# Mutating a nanobody against a Pedobacter DUF3168 protein

The target is a DUF3168 domain-containing protein from Pedobacter, possibly a single domain of it.

Target sequence: MSYSSIEIVNVLNQTIANSILMSDAQRPNGSIYKDERPTGSVLEDLVILALSFDREDVQQGVLKLNIYVPNLVFPDRPEDKYLPDTVRMLYLSRLANTALGEGEEIWDPSGKFCFEILMDKIEHNEAREHYVSFDIQFYAIN

Starting nanobody, numbered sequentially along the chain: DVQLQESGGGLVQAGGSLRLSCAASGSVSSFHSMGWWRQAPGKEREFVARIYKDGATNLADSVKGRFTISIDSAENTLALQMNRLKPEDTAVYYCFAYKEGQYWGQGTQVTVSS

Co-folded model of the target and the binder:
């Protein structure tokens, strides 16, 4: 029996919520959301998206984790309202890598779900909100 | 609405020290983070130091070991202690605070003569 994308996203959500990414003294100040965060949020929210998966006996696919960081807006340069806070993004990128296995596979407590970061990069959406984006390989054994 | 006011800037010889302070109209303990950016003439504003609510700090590589960021809850101020100053540290220094919005001070000039 294969797992739904919702079930796999829920496992990753719980893994992150219980990790140092959400307990560190410099943790993001927002919440973890599936698919979308609240419109207009100015917090450092985390968003999990399911990108692809198969229905084999050992399911695998890719999840995306986006960690939003507010743009800096300097009062003397109000026209430059889309400046990324790259120092903060770098810190959160490193914290997330540590929380999710430091380049190695991690397993949920049941031993049925495995996650591994494939890559990360800085991106922005159409609204020019900046985030650190992680592609996360998963394996699920049903 | 939060207002931030920097003080403590001035002229100092290379190798000297200065302490900047930033007074806040709201409680300094209520922010997620506070920090310092600086801007030299003709350059973009750059990160110097940040402190988080639980006391953890992050400093730019160029100032590590020389600068210390701290919060004085009794005085309701953010401080930046700057030691072993170099001419490259010459800039306007801006106080920053972040919670559900971002807030900036008007800046204080630091000039380091060789």
């Amino acid at each position: 029996m294969s797992y739904s994308s919702i079930e796999i996203v829920n496992v990753l959500n719980q893994t992150i919520a219980n990790s140092i990414l959400m307990s560190d003294a410099q943790r993001p100040n927002g919440s973890i959301y599936k698919d979308e965060r609240p419109t207009g949020s100015v917090l450092e929210d985390l968003v999990i998206l399911a990108l692809s998966f198969d229905r084999e006996d050992v399911q695998q696919g890719v999840l995306k984790l986006n960690i939003y960081v507010p743009n800096l807006v300097f009062p003397d340069r109000p026209e430059d309202k889309y400046l990324p806070d790259t120092v903060r993004m770098l810190y959160l990128s490193r914290l997330a890598n540590t929380a999710l296995g430091e380049g190695e596979e991690i397993w949920d407590p049941s031993g049925k779900f495995c996650f591994e970061i494939l890559m990360d990069k800085i991106e922005h959406n159409e609204a020019r909100e900046h985030y650190v984006s992680f592609d996360i390989q998963f394996y699920a054994i049903n | 609405d939060v207002q931030l006011q920097e003080s403590g800037g001035g002229l100092v010889q290379a190798g000297g020290s200065l302490r900047l302070s930033c007074a806040a109209s709201g409680s300094v303990s209520s922010f997620h983070s506070m920090g310092w950016w600086r801007q030299a003439p003709g350059k973009e504003r750059e990160f110097v130091a940040r402190i988080y609510k639980d006391g953890a700090t992050n400093l730019a590589d160029s100032v590590k070991g020389r600068f210390t960021i701290s919060i004085d809850s009794a005085e309701n101020t953010l401080a930046l202690q700057m030691n072993r100053l170099k001419p490259e540290d010459t800039a306007v220094y801006y106080c920053f605070a972040y919670k559900e919005g971002q807030y900036w001070g008007q800046g204080t000039q630091v000039t380091v003569s060789s």

All structures and binding outcomes here are computed predictions, and none has been measured.

## The CDRs around target residues Q26 and N29

The first design was Y52Q + Y98D. In the binder's CDR2, Y52 lay against target Q26 and R88 and hydrogen-bonded to R88. In CDR3, Y98 rested on target N29 and P70, with hydrogen bonds to N29 and the V42 backbone. The pair was computed to be strongly unfavorable, and no reliable binding pose emerged. Trading broad rings for small polar groups probably removed too much surface, though either mutation could have been responsible.

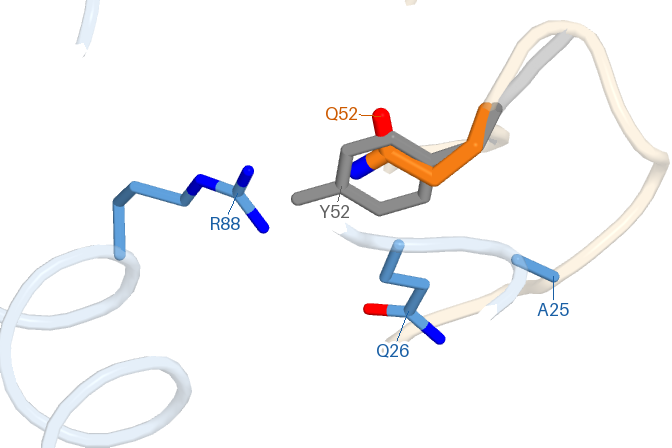
Y52Q overlaid on the earlier pose near target A25, Q26 and R88, with the old side chain gray, the new one orange and target residues blue. Here and below, any dashes link polar atoms that lie close in one sampled model; a bond that most other predictions lack is treated as absent in the text.

H32W changed a CDR1 histidine that sat against target N29. It gave a predicted gain and became the current lead. The tryptophan kept N29 and also reached R27, suggesting that its larger ring covered more of this target loop.

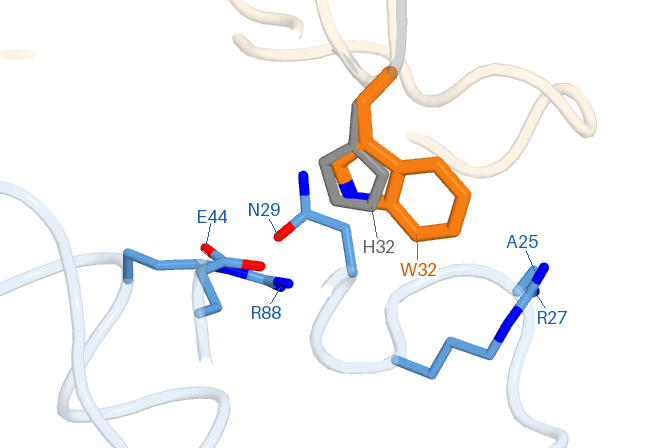
H32W with target A25, R27, N29, E44 and R88.

Y52F + T57Y removed the hydroxyl that bonded to target R88 and enlarged a CDR2 residue that, in the current lead, only grazed Q26. The combination was predicted to be advantageous and was carried forward. F52 still lay against Q26 and R88, so the hydroxyl appeared dispensable, while Y57 remained marginal. Elsewhere, binder N58 gained a hydrogen bond to Q26, the K99 backbone gained one to N29, and Y98 reached E44. The benefit may have come from the loops settling differently, and neither mutation can be credited alone.

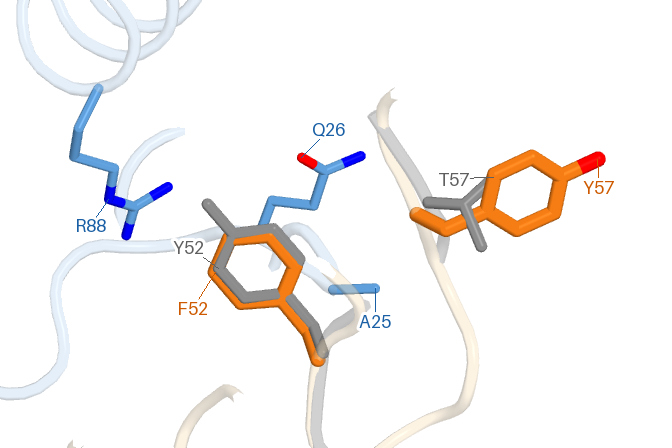
Y52F + T57Y beside target A25, Q26 and R88.

Y57F + F96L altered residues that were making only light contact, Y57 with target Q26 and CDR3's F96 with L72. The result was a large predicted loss. F57 still brushed Q26, but L96 had no stable partner, and binder Y98 lost its hold on N29 and E44. Perhaps the ring at 96 helped position its neighbor, although the pair did not isolate that effect.

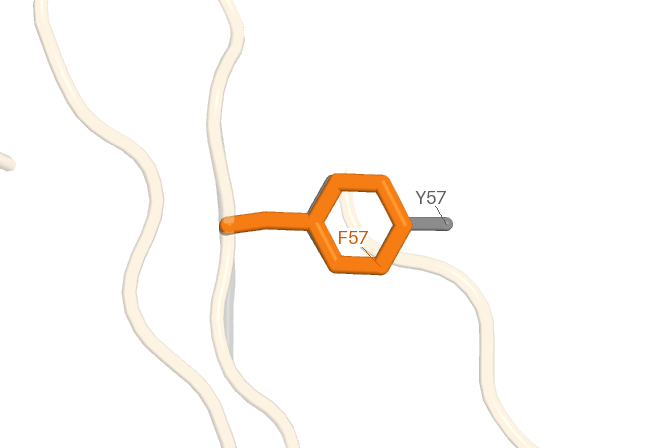
Y57F, with no target residue near enough to draw.

## Around target D85 and R88

R50Y replaced a CDR2 arginine that formed a salt bridge with target D85 while sitting close to the similarly charged R88. This mutation was predicted to be severely damaging, and the complex could no longer be modelled with confidence. Tyrosine cannot supply a positive charge, and the attraction to D85 seems to have mattered more than any repulsion from R88.

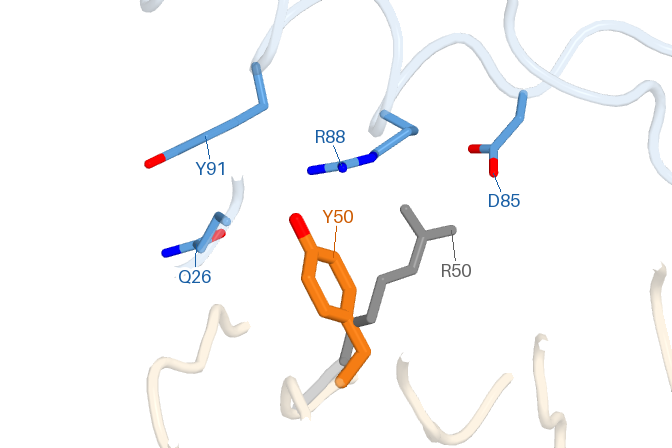
R50Y overlaid on the earlier pose with target Q26, D85, R88 and Y91.

Y98R put a flexible, charged side chain in place of the ring that contacted target N29, E44, P70 and the V42 backbone. It was computed to be highly unfavorable. R98 formed a salt bridge with D85 instead of keeping those contacts, and binder W32 lost touch with R27. The new charge pair apparently could not make up for a well-seated tyrosine.

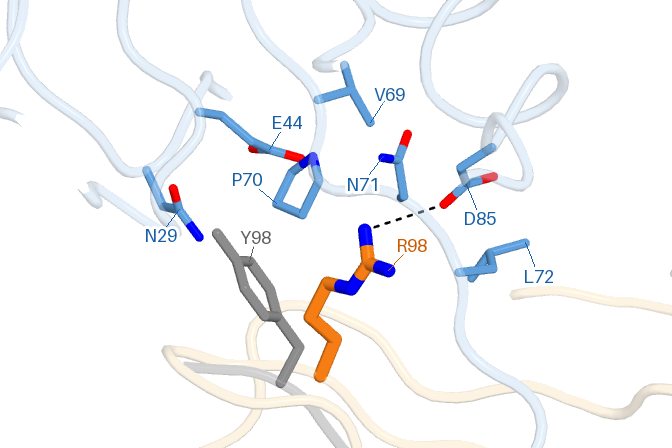
Y98R among target N29, E44, P70, L72 and D85.

R50K + F52L kept a positive charge at the position paired with target D85 and a hydrophobic group at the one lying on Q26 and R88. A large loss was predicted, with no dependable pose. Lysine lacks arginine's reach and flat hydrogen-bonding head, and leucine lacks an aromatic face. Either difference could have mattered.

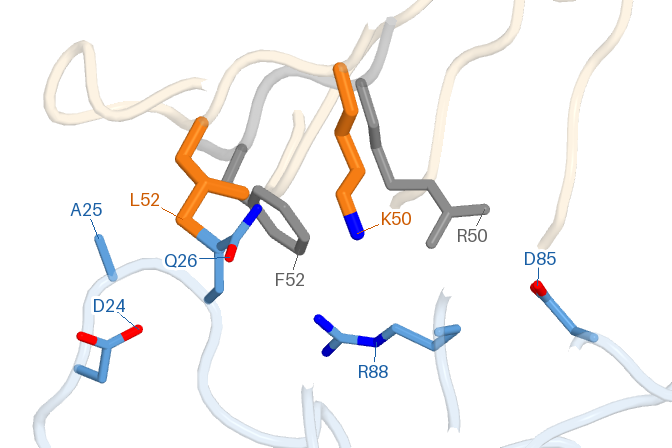
R50K + F52L near target A25, Q26, D85 and R88.

## The edges of CDR2 and CDR3

Y57H placed a smaller, more polar ring where the binder only skimmed target Q26. It was predicted to be tolerated, with no real change, so the current lead kept Y57. Histidine made similarly faint contact, as would be expected if this side chain contributed little.

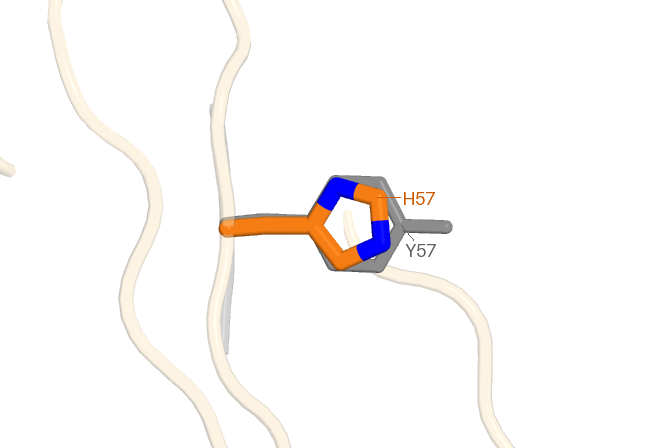
Y57H, with no target residue within drawing range.

A56G + K99G removed the side chains of A56, which rested on target Q26, and K99, whose backbone hydrogen-bonded to N29. The design was computed to be favorable and took over as the current lead. G56 only brushed A25 and Q26, and G99 did the same with N29 and L43, but the backbone of binder Y57 gained a hydrogen bond to Q26. Glycine's flexibility may have let the loops fit better, though the separate contributions remained unknown.

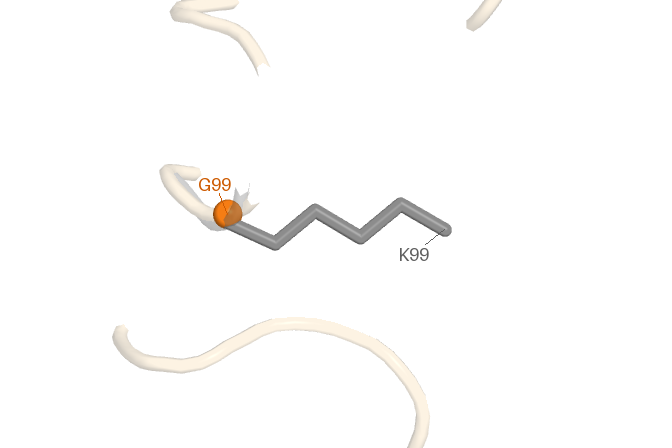
K99G, with no target residue close enough to show.

## Contacts with target D85, L72 and the Q26 loop

R50S + F96L shortened the arginine, which now lay against target R88 as well as pairing with D85, and swapped out the ring resting on L72. This was predicted to be very damaging and yielded no trustworthy pose. Serine could not replace the salt bridge, which may have been reason enough, so the design said little about L96.

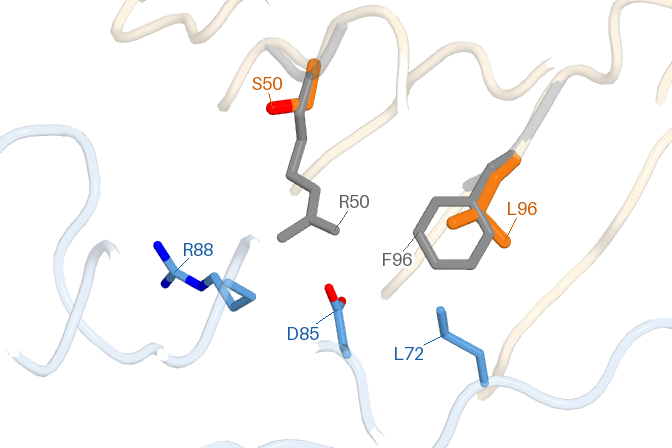
R50S + F96L overlaid on the earlier pose with target L72, D85 and R88.

Y57K introduced a positive charge at the residue whose backbone bonded to target Q26. The predicted effect was neutral, and the mutation was not kept. K57 made the same hydrogen bond, consistent with a contact that depends on the main chain and can accommodate quite different side chains.

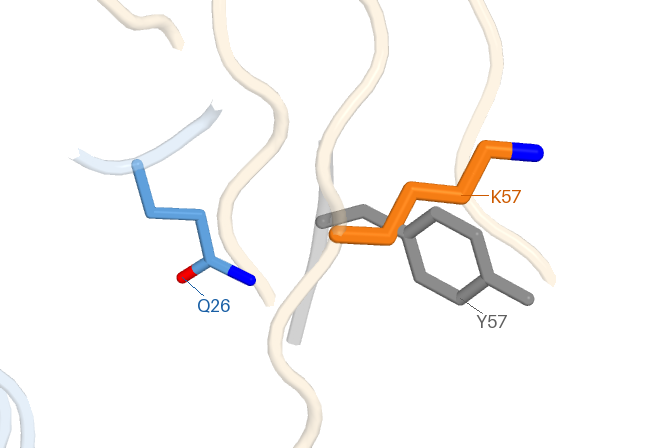
Y57K next to target Q26.

R50T + Y98F removed the charge facing target D85 and the hydroxyl from the tyrosine bonded to N29 and the V42 backbone. The prediction was a large loss. T50 made no lasting contact, while F98 stayed against N29, E44 and P70 without the hydrogen bonds. Binder D54 also lost a salt bridge to R27, and F96 left L72. With R50 changed too, the cost of the hydroxyl could not be separated out.

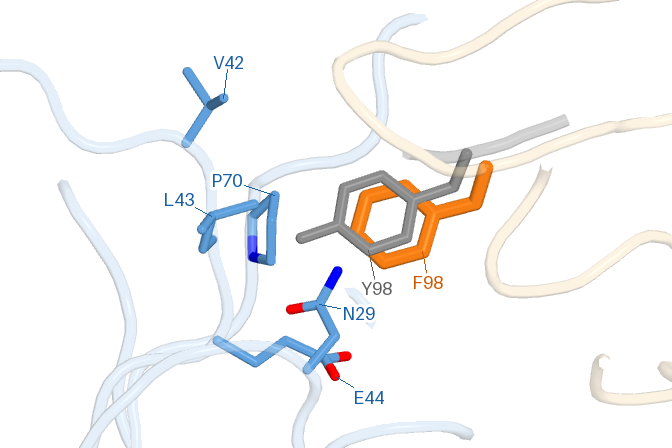
Y98F with target N29, V42, L43, E44 and P70.

R50I offered a branched hydrophobic side chain in place of the arginine that contacted target D85 and R88. It was computed to be strongly unfavorable, leaving the binding pose unresolved. As a single mutation, it supported the inference from R50Y that uncharged bulk was no substitute for arginine here.

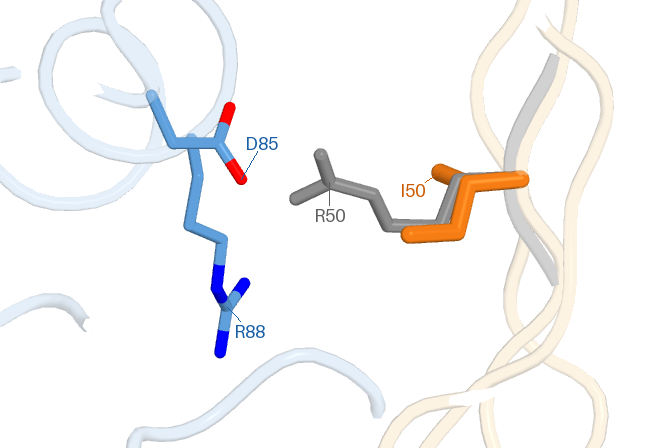
R50I overlaid on the earlier pose beside target D85 and R88.

R50Y + F52L changed both binder residues lying against target R88, one also paired with D85 and the other touching Q26. The pair was predicted to be severely damaging, and no convincing pose was found. Since R50Y alone had behaved this way in an earlier background, the missing arginine could explain the result, with no sign that leucine compensated.

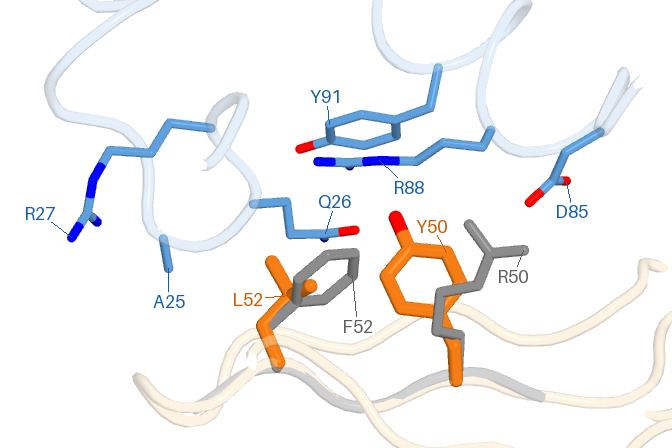
R50Y + F52L overlaid on the earlier pose near target Q26, R27, D85, R88 and Y91.

R50Q + Q102W replaced the partner of target D85 along with a CDR3 glutamine that touched L72 and hydrogen-bonded to the backbone of N71 and V73. A large predicted loss followed. The binder shifted, neither new residue held a stable contact, and F96 came away from L72. Removing polar anchors at separate sites probably loosened the arrangement, but Q102's own share remained uncertain.

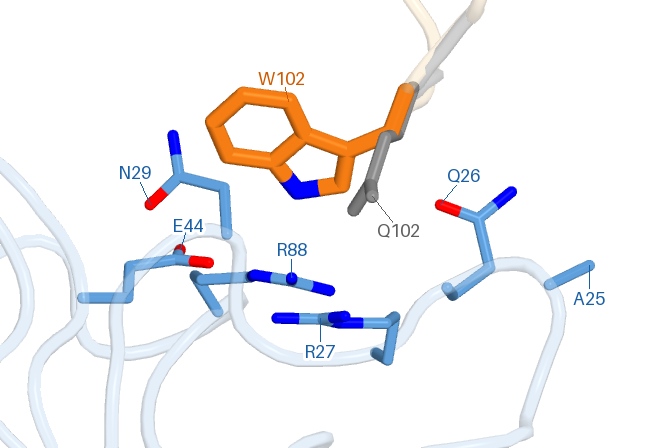
Q102W, with the old binder overlaid on the new pose, near target Q26, R27, N29, E44 and R88.

## The rings at binder positions 96, 52 and 98

F96Y added a hydroxyl to the ring sitting against target L72. It was predicted to be tolerated without improving on the current lead, which kept F96. Y96 touched L72 more lightly, while binder W32 gained a hydrogen bond to the R27 backbone. These small changes may have offset each other.

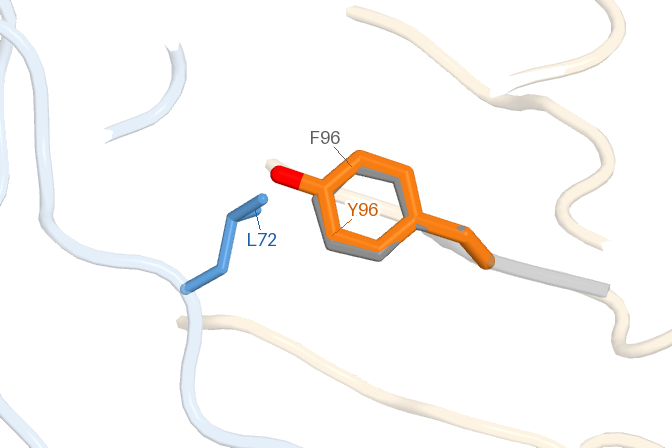
F96Y beside target L72.

F52S + G99D removed the ring lying on target Q26 and R88 and added an acid where glycine had skimmed N29 and L43. The design was computed to be highly unfavorable. In a shifted pose, S52 touched Q26 and bonded to the A25 backbone but lost R88, and D99 found no stable partner. The binder's D54, F96 and Y98 also lost their contacts with R27, L72 and E44, respectively. Either the missing ring or a new negative charge in the neighborhood of target E44 could have driven the movement.

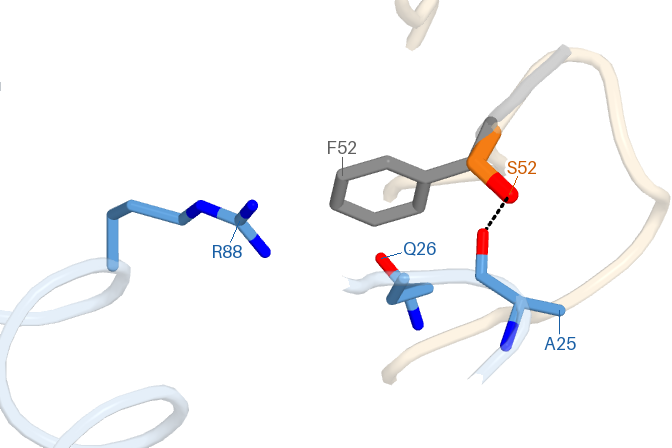
F52S with target A25, Q26 and R88.

Y57Q + Y98N changed the residue bonded through its backbone to target Q26 and the tyrosine spanning N29, V42, E44 and P70. This gave a predicted loss, milder than the others. Q57 kept its backbone bond, but N98 only brushed N29. Binder R50 no longer lay against R88, while framework W37 picked up F74. Because position 57 had accepted histidine and lysine, losing the tyrosine at 98 was the likelier cause.

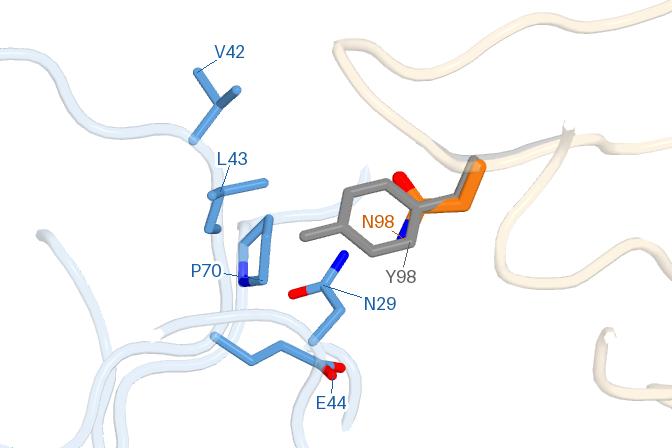
Y98N with target N29, V42, L43, E44 and P70.

## The whole interface

The best design overall carried H32W + Y52F + A56G + T57Y + K99G. It was predicted to be a large gain over the starting nanobody, with a confidently modelled interface.

Its sequence: DVQLQESGGGLVQAGGSLRLSCAASGSVSSFWSMGWWRQAPGKEREFVARIFKDGGYNLADSVKGRFTISIDSAENTLALQMNRLKPEDTAVYYCFAYGEGQYWGQGTQVTVSS

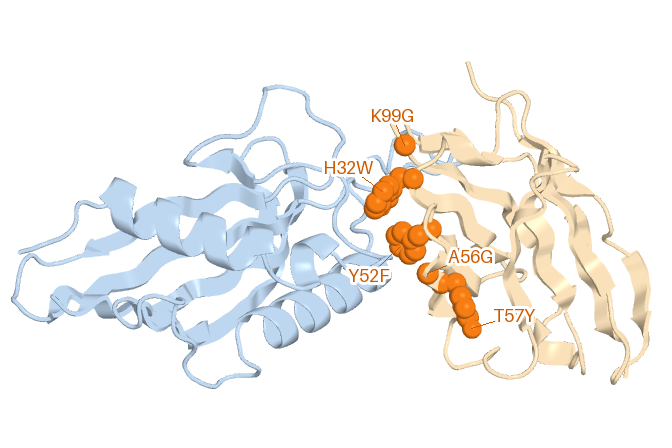
The whole final complex, with the target pale blue, the binder pale orange and side chains that differ from the start as orange spheres.

The predictions favor a binder that keeps arginine at 50 to pair with target D85, even with R88 nearby. Every design that replaced it suffered a large predicted loss. They also favor tyrosine at 98, whose ring and hydroxyl together engage target N29, E44, P70 and the V42 backbone. Around these, aromatic side chains are preferred: tryptophan at 32 against R27 and N29, phenylalanine at 52 against Q26 and R88, and phenylalanine or tyrosine at 96 beside L72.

The models support keeping binder D54 paired with target R27, N58 bonded to Q26, and Q102 bonded to the N71 and V73 backbone. In the framework, R45 meets F74 and D76, F47 covers V87, and W104 contacts V73, F74 and P75. None of these binder residues was tested individually. Position 57 accepts varied side chains, and glycines at 56 and 99 are favored as a pair.

The predictions argue against replacing R50 or putting charged or small polar residues at 98. They also discourage removing the rings at 52 and 96 or adding an acid at 99, though that evidence comes only from combined mutations.